Mutating a nanobody against protein FAM72

Target, FAM72 from Opisthokonta (possibly a single domain of it): MRPHFRSKVVCILNCLHCSSQVCKRGMKAILLADTNIELFSTDAPPFGVQLVYDDYLTRNCQCRIRDVACLGCGNVIGYHVTQPCGPCMDACNNGHFWMFHVTEVNSHERPSGQGKLLLLKS

Starting nanobody: QVQLVESGGGLVQAEGSLRLSCLVSGDDFDYANLGWYRQAPGKQREFVARISSSGSTDYADSVRGRFTISKDNSKKTLYLQMGSLQPEDTAVYYCRLLGIGLYWGQGTQVTVSS

Here is the predicted structure of the unmutated complex.
């Protein structure tokens, strides 16, 4: 049985709606609560977005999230986990609490200095 | 699984009115932020209106005062009441559910003739 390792490929993300760059360090992820939902995640606040509206509870757990909108056009393209619940905090998400839906962004693999997977933890 | 089905589009004269409906199947309606978007031919899809799970509303400047978003939790239905329609409002209108999943409807055509 081989382990499932998340690829360490880092992508630049652009808004699908207006092409503005919204994230420089997106990593592909799958939501465990619904494996049909594919995301790009990142561990630091992305530069090209804003949080909009109030936070609200998710159905899948007791996490609170806020919608993330593209600064260029205002379309909601993802979400930020503002308060992870106990189980999600224990799972840690590898510190990734900023999410972009794959259907709302275009992705391009970020060139590394060697074409290798980037290590994102310091 | 969540599905969104829009209805109520059609052809209308300028200054007329239409009400769009979006039926949301699945259990996410009560917890979700919901919205309407539109896409005119050759243009980018743009925000029109949204309503939060708590009932707070927001509108694009181009429709503020003319359009009203609302919902009926018992019918799991999102509405867009469109008034004072102009030819520039001609577009395919999409219902959207926001949250940890993002879902789009198939769209309904609204055509405003002069």

The site on FAM72 consisted mostly of loops, including the stretch from Tyr53 to Asn60, along with strand residues such as Asp67, Ile77 and His101 and the helical Glu104. In the starting model, the binder's CDR1 lay against target Tyr56, Arg59 and Asp67, its CDR2 met Tyr53, and its CDR3 reached Leu31, Val76, His101 and Glu104. Numbering runs sequentially along each chain and follows no antibody scheme.

All structures and effects on binding were computed, not measured, and may be mistaken. A script chose the mutations, and each step was made on the best design so far and compared with it.

Step 1 made two mutations in CDR3, L98Y and I100K. Binder Leu98 had rested on target Val76, while Ile100 had contacted target Leu31, Thr58 and Tyr79 and hydrogen-bonded through its backbone to His101. The pair ranked lower, and the variant could not be placed reliably on the target. A bulky ring or a charge in these largely nonpolar spots may have been responsible.

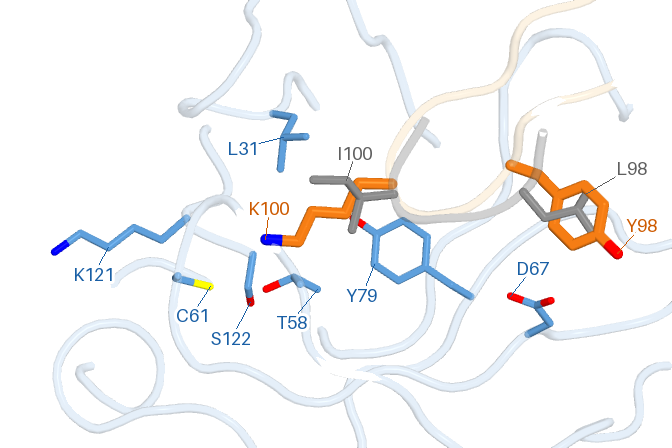
L98Y and I100K near target Leu31, Thr58, Asp67 and Tyr79, with old side chains in gray, new ones in orange and target residues in blue. The close-ups each come from a single predicted structure, whose polar contacts are dashed; the text goes by what most predictions agree on, which may be fewer bonds.

Step 2 combined G101F and L102I. Binder Gly101 had only grazed target Ile37 and His101, and Leu102 had lain against target His101 and Glu104. Computed binding went down. The model settled on no clear binding position, so neither the added ring nor the altered branching could be singled out.

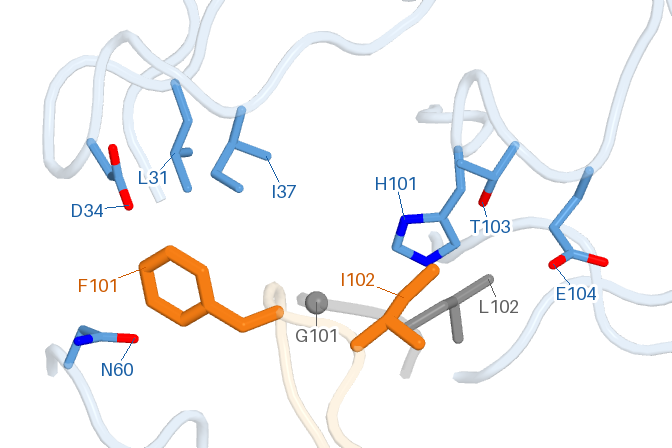
G101F and L102I with target Ile37, His101 and Glu104.

Step 3 moved to CDR1 with D28S and N33S. Binder Asp28 had formed a salt bridge with target Arg59, and Asn33 had touched target Tyr56 and hydrogen-bonded to Asp67. The change was predicted to be damaging and left the new contacts uncertain. Serine cannot form a salt bridge, which was one plausible cost.

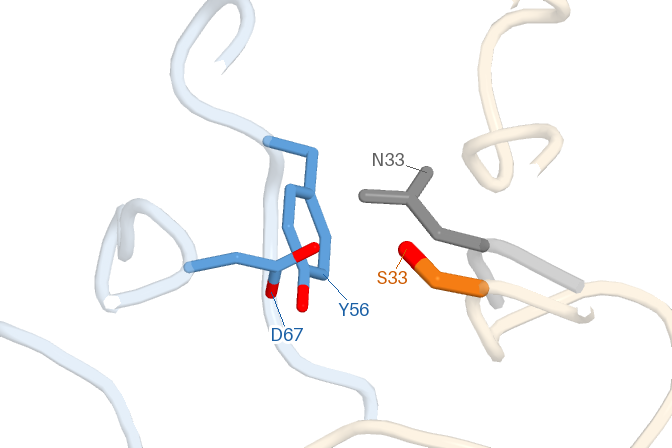
N33S with target Tyr56 and Asp67.

Step 4 was G101A alone, adding a methyl group where the binder's glycine had skimmed target Ile37 and His101. It was predicted to be tolerated, with no clear gain, and was not kept. Alanine touched the same residues just as lightly, suggesting room for a small side chain but little for it to grip.

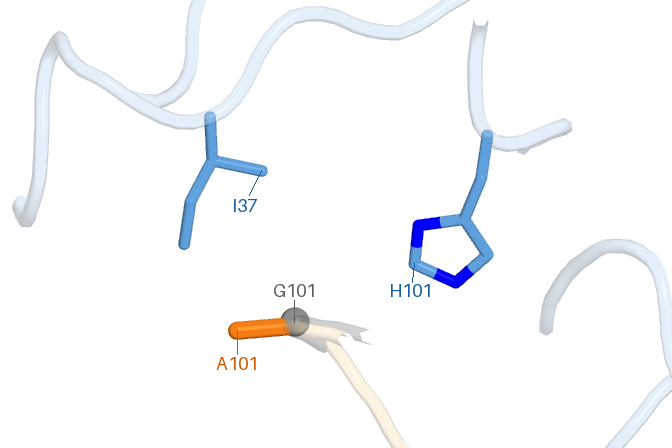
G101A beside target Ile37 and His101.

In step 5, N33W replaced the binder asparagine that sat against target Tyr56 and bonded to Asp67. This was computed to be unfavorable, and no dependable complex emerged. The indole was probably too large for the space and unable to reproduce the hydrogen bond.

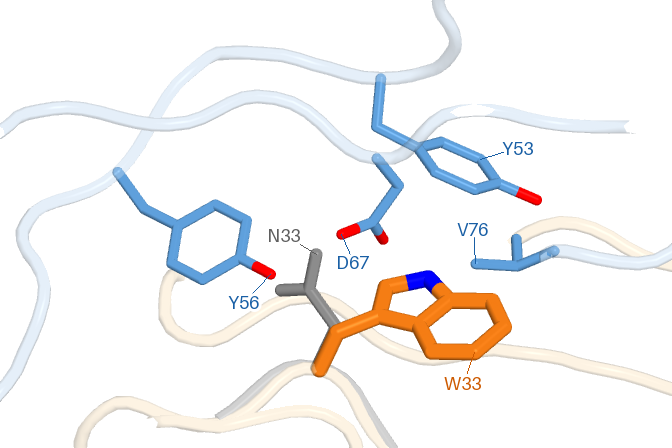
N33W laid onto the earlier design's pose, among target Tyr53, Tyr56, Asp67 and Val76.

Step 6 tried G99A in CDR3, where the glycine's backbone had hydrogen-bonded to target His101. The variant was expected to be a weaker binder. Its placement was uncertain, but glycine permits close approaches and backbone angles that alanine does not, and the loop may have relied on these.

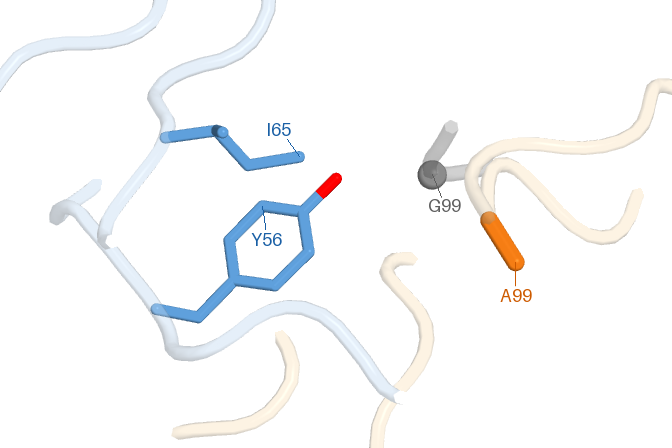
G99A with target Tyr56 and Ile65.

Step 7 paired D27Y with L98Y. The backbone of binder Asp27 had bonded to target Arg59, and Leu98 had leaned on target Val76. The design ranked lower, with no well-defined interface. Both variants carrying Tyr98 had now fallen behind, hinting that the ring fitted poorly, although it was never tested alone.

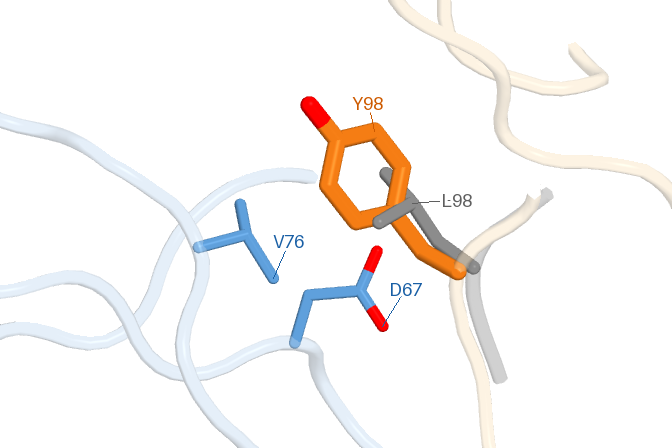
L98Y with target Asp67 and Val76.

Step 8 introduced N33T and S56N. Binder Asn33 had engaged target Tyr56 and Asp67, whereas Ser56 in CDR2 had no consistent partner. Together the mutations were computed to be unfavorable. There were no trustworthy contacts to explain why, and the starting nanobody remained the best design so far.

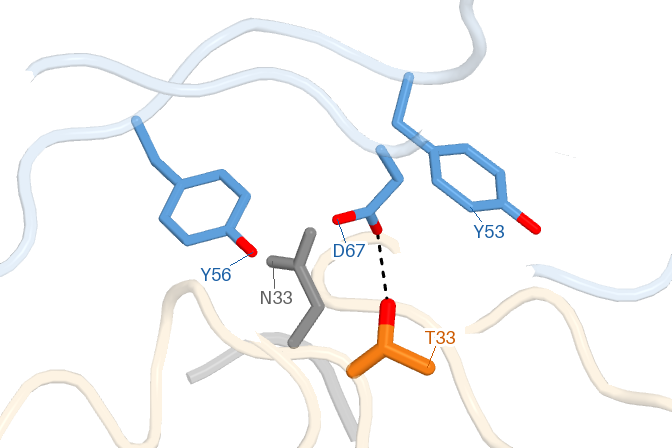
N33T with target Tyr53, Tyr56 and Asp67.

Step 9 was L98I, exchanging the binder leucine on target Val76 for its isomer. Computed binding went up sharply, and this became the best design so far. Ile98 still rested on Val76, and binder Leu102 now reached it too, while hydrogen bonds from binder Gln44 to the target His17 backbone and from binder Arg50 to target Tyr53 disappeared. Isoleucine branches closer to the backbone, which may have seated CDR3 more snugly on this nonpolar patch.

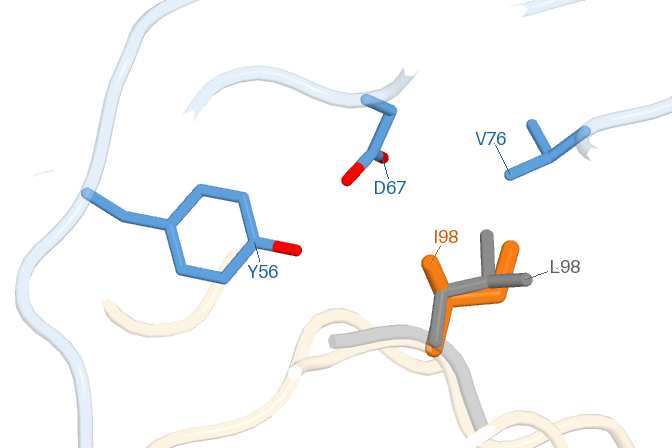
L98I with target Tyr56, Asp67 and Val76.

Step 10 added A32G and G101A to the Ile98 design. Binder Ala32 had made no lasting contact, and Gly101 had brushed target Ile37 and His101. The ranking hardly moved, so neither was carried forward. Gly32 grazed target Tyr56 and Ala101 settled on Ile37, but binder Arg96 lost its bond to the target Val76 backbone, and Leu102 came off target Val76 and Ile77. The gains and losses seemed to cancel.

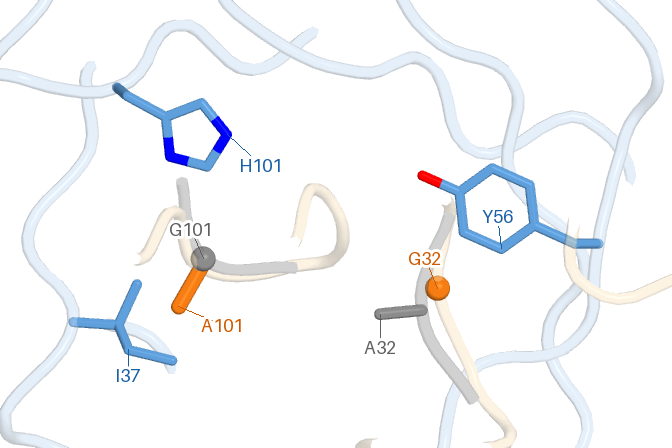
A32G and G101A with target Ile37, Tyr56 and His101.

Step 11 combined N33T with L102V. Binder Asn33 had met target Tyr56 and Asp67, and Leu102 had spanned target Val76, Ile77, His101 and Glu104. The pair was predicted to be advantageous, and both were kept. Thr33 retained only the Asp67 hydrogen bond, and Val102 only the His101 and Glu104 contacts. Elsewhere, binder Asp27 gained packing against target Arg59, and framework Tyr37 gained packing and a hydrogen bond with target Asn75. The more compact side chains may have let the whole face settle closer. Since N33T had ranked lower in step 8, its effect possibly depended on the accompanying residues.

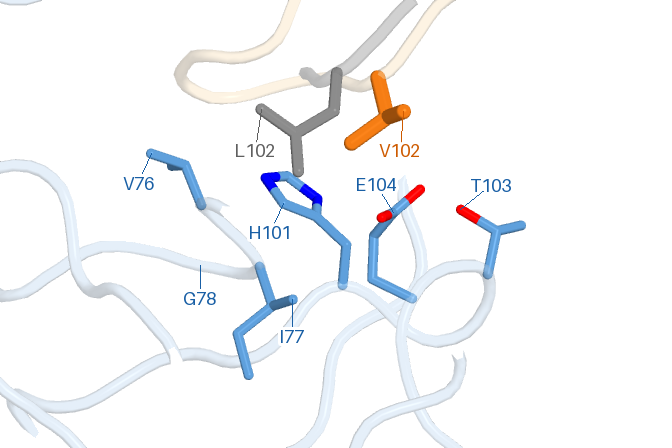
L102V with target Val76, Ile77, His101 and Glu104.

Step 12 made Y31R and G101Q. Binder Tyr31 had lain across target Thr58 and Arg59, with Gly101 still at the edge of target Ile37 and His101. The variant ranked far lower and had no convincing position on the target. Repulsion between the new arginine and Arg59 was a likely contributor, though glutamine could also have crowded CDR3.

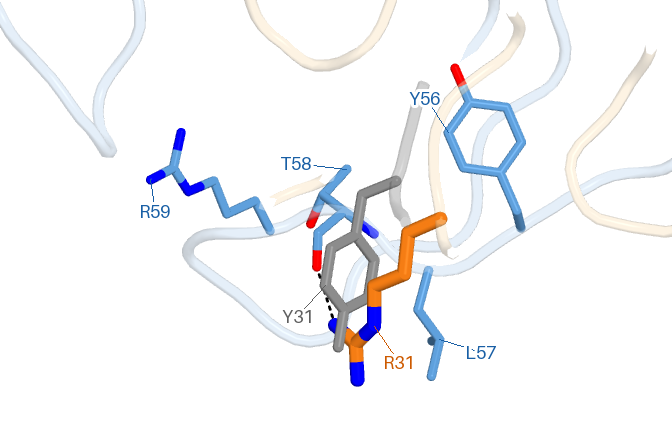
Y31R with target Tyr56, Leu57, Thr58 and Arg59.

Step 13 tested Y103D, at a CDR3 tyrosine in faint contact with target Asp34 and Ile37. It was predicted to be strongly damaging. Aspartate found no stable partner, and losing such light contacts did not explain so large a drop. A negative charge near target Asp34 may have been the problem.

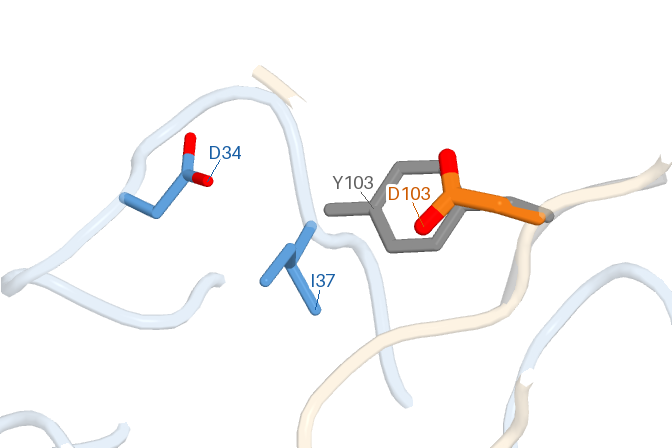
Y103D with target Asp34 and Ile37.

Step 14 brought S54E and R96V together. Binder Ser54 had just reached target Asp54, while Arg96 had bonded to the target Val76 backbone and formed a salt bridge with Glu104. Computed binding went down steeply, leaving no reliable model of the complex. Valine's side chain can make neither of arginine's interactions, and glutamate might have been repelled by target Asp54, so either could have mattered.

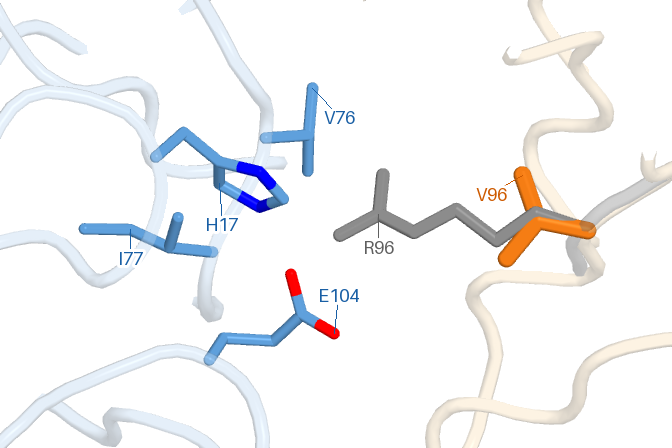
R96V laid onto the earlier design's pose, with target His17, Val76, Ile77 and Glu104.

Step 15 changed CDR2 with S53P and S56D. Binder Ser53 had lightly touched target Tyr56, and binder Ser56 had rested on target Tyr53. This variant ranked higher and became the best design so far. Pro53 now packed against target Tyr56, and Asp56 stayed on target Tyr53 despite lying near the like-charged target Asp54. Proline often sits well on aromatic rings and may also have stiffened the loop, but neither mutation was tried separately.

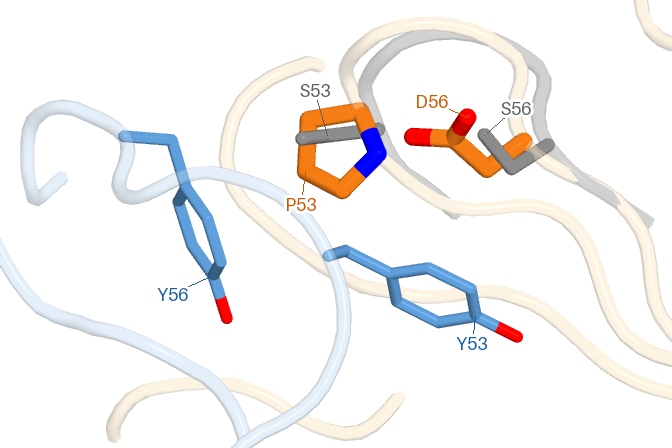
S53P and S56D with target Tyr53 and Tyr56.

Step 16 made Y31Q and I98S. Binder Tyr31 had covered target Thr58 and Arg59, and Ile98 by now contacted target Val76, Ile77 and His101. A weaker binder was predicted. Gln31 touched target Leu57 and Arg59 and bonded to the Leu57 backbone, but Ser98 only skimmed target Tyr56 and Val76. Binder Ile100 picked up target Ile37 and Tyr79, while binder Tyr37 lost its packing with target Asn75. The new contacts apparently failed to make up for the lost nonpolar bulk.

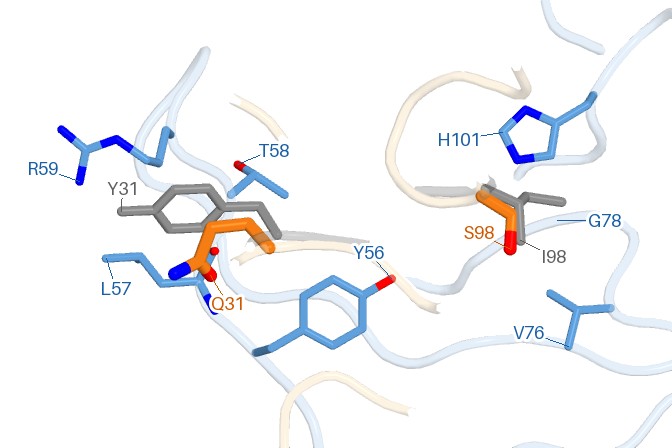
Y31Q and I98S with target Leu57, Thr58, Arg59, Val76 and His101.

In step 17, P53F replaced the binder proline lying on target Tyr56. The mutation was computed to be unfavorable. Phenylalanine contacted the same tyrosine, so the contacts alone gave no explanation. Proline's compact shape or restricted backbone may have been worth more than a larger ring.

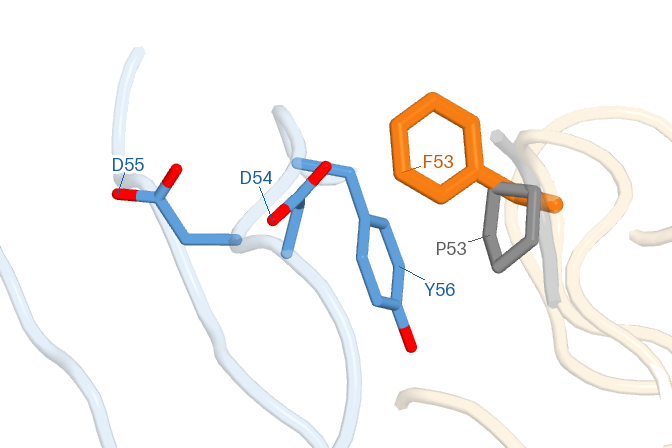
P53F with target Asp54, Asp55 and Tyr56.

Step 18 tried Y103R, at the binder tyrosine that now only grazed target Ile37. Computed binding stayed about level, and tyrosine was retained. Arginine made no consistent contact, though binder Ile100 gained one with target Tyr79. Set beside step 13, this suggested that the ring was dispensable and that aspartate itself, perhaps through its charge, had caused that drop.

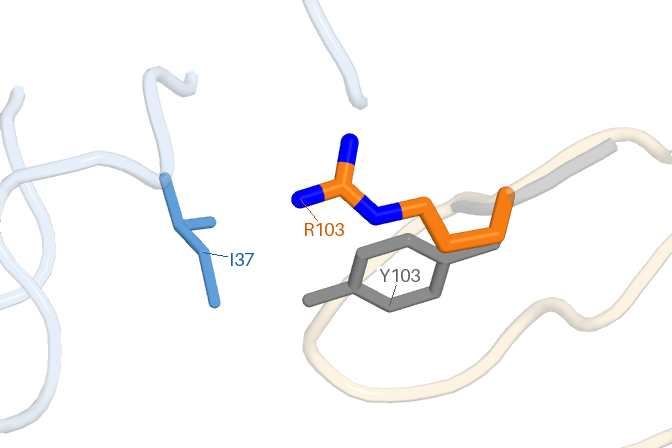
Y103R beside target Ile37.

Step 19 combined T33L and I100K. Binder Thr33 had hydrogen-bonded to target Asp67, and Ile100 had sat against target Leu31 and Thr58. The pair was predicted to be severely damaging, and the binder's position became uncertain. Leucine's side chain cannot supply that bond, and lysine would bring a charge to a largely nonpolar contact, so both were plausible causes.

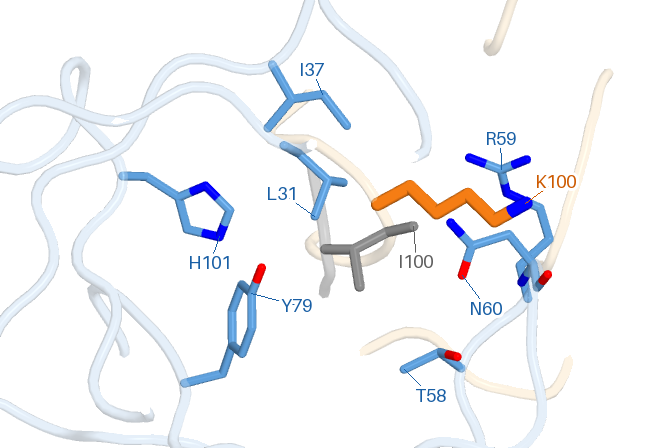
I100K laid onto the earlier design's pose, with target Leu31, Thr58, Arg59 and Tyr79.

The best design overall came from step 15 and carried N33T, S53P, S56D, L98I and L102V. It ranked far higher than the starting nanobody, and its interface was predicted with confidence.

Final nanobody: QVQLVESGGGLVQAEGSLRLSCLVSGDDFDYATLGWYRQAPGKQREFVARISPSGDTDYADSVRGRFTISKDNSKKTLYLQMGSLQPEDTAVYYCRLIGIGVYWGQGTQVTVSS

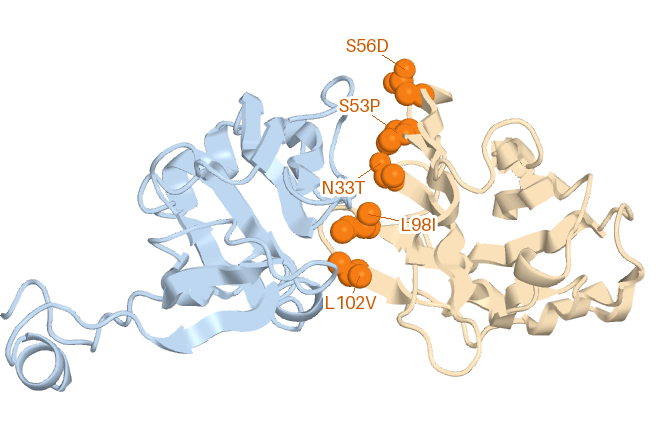
The whole final complex, with the target in pale blue, the binder in pale orange and the side chains that differ from the start as orange spheres.

Against FAM72, the predictions favored a CDR3 with compact, branched nonpolar side chains. The clearest case was binder Ile98 on target Val76, Ile77 and His101, the only gain traced to a single mutation. Beside it, Ile100 covered target Leu31 and Thr58, and Val102 met target His101 and Glu104. Binder Gly99 supplied a backbone bond to target His101, and Arg96 tied the loop to target Glu104 and the Val76 backbone. Glycine or alanine served at binder position 101.

In CDR1, the favored arrangement surrounded target Arg59 with the acidic Asp27 and Asp28 and the aromatic Tyr31, and offered target Asp67 a small hydrogen-bonding residue, Thr33. In CDR2, it placed proline on target Tyr56, with binder Arg50, Ser52, Asp56 and Asp58 gathered around target Tyr53. Framework Tyr37 added a hydrogen bond to target Asn75.

Single mutations argued against tryptophan at binder position 33, phenylalanine at 53, alanine at 99 and especially aspartate at 103. With less certainty, because the changes came in pairs, the predictions also disfavored tyrosine or serine at 98, lysine at 100, large residues at 101, arginine at 31, and giving up the salt bridges of binder Asp28 or Arg96.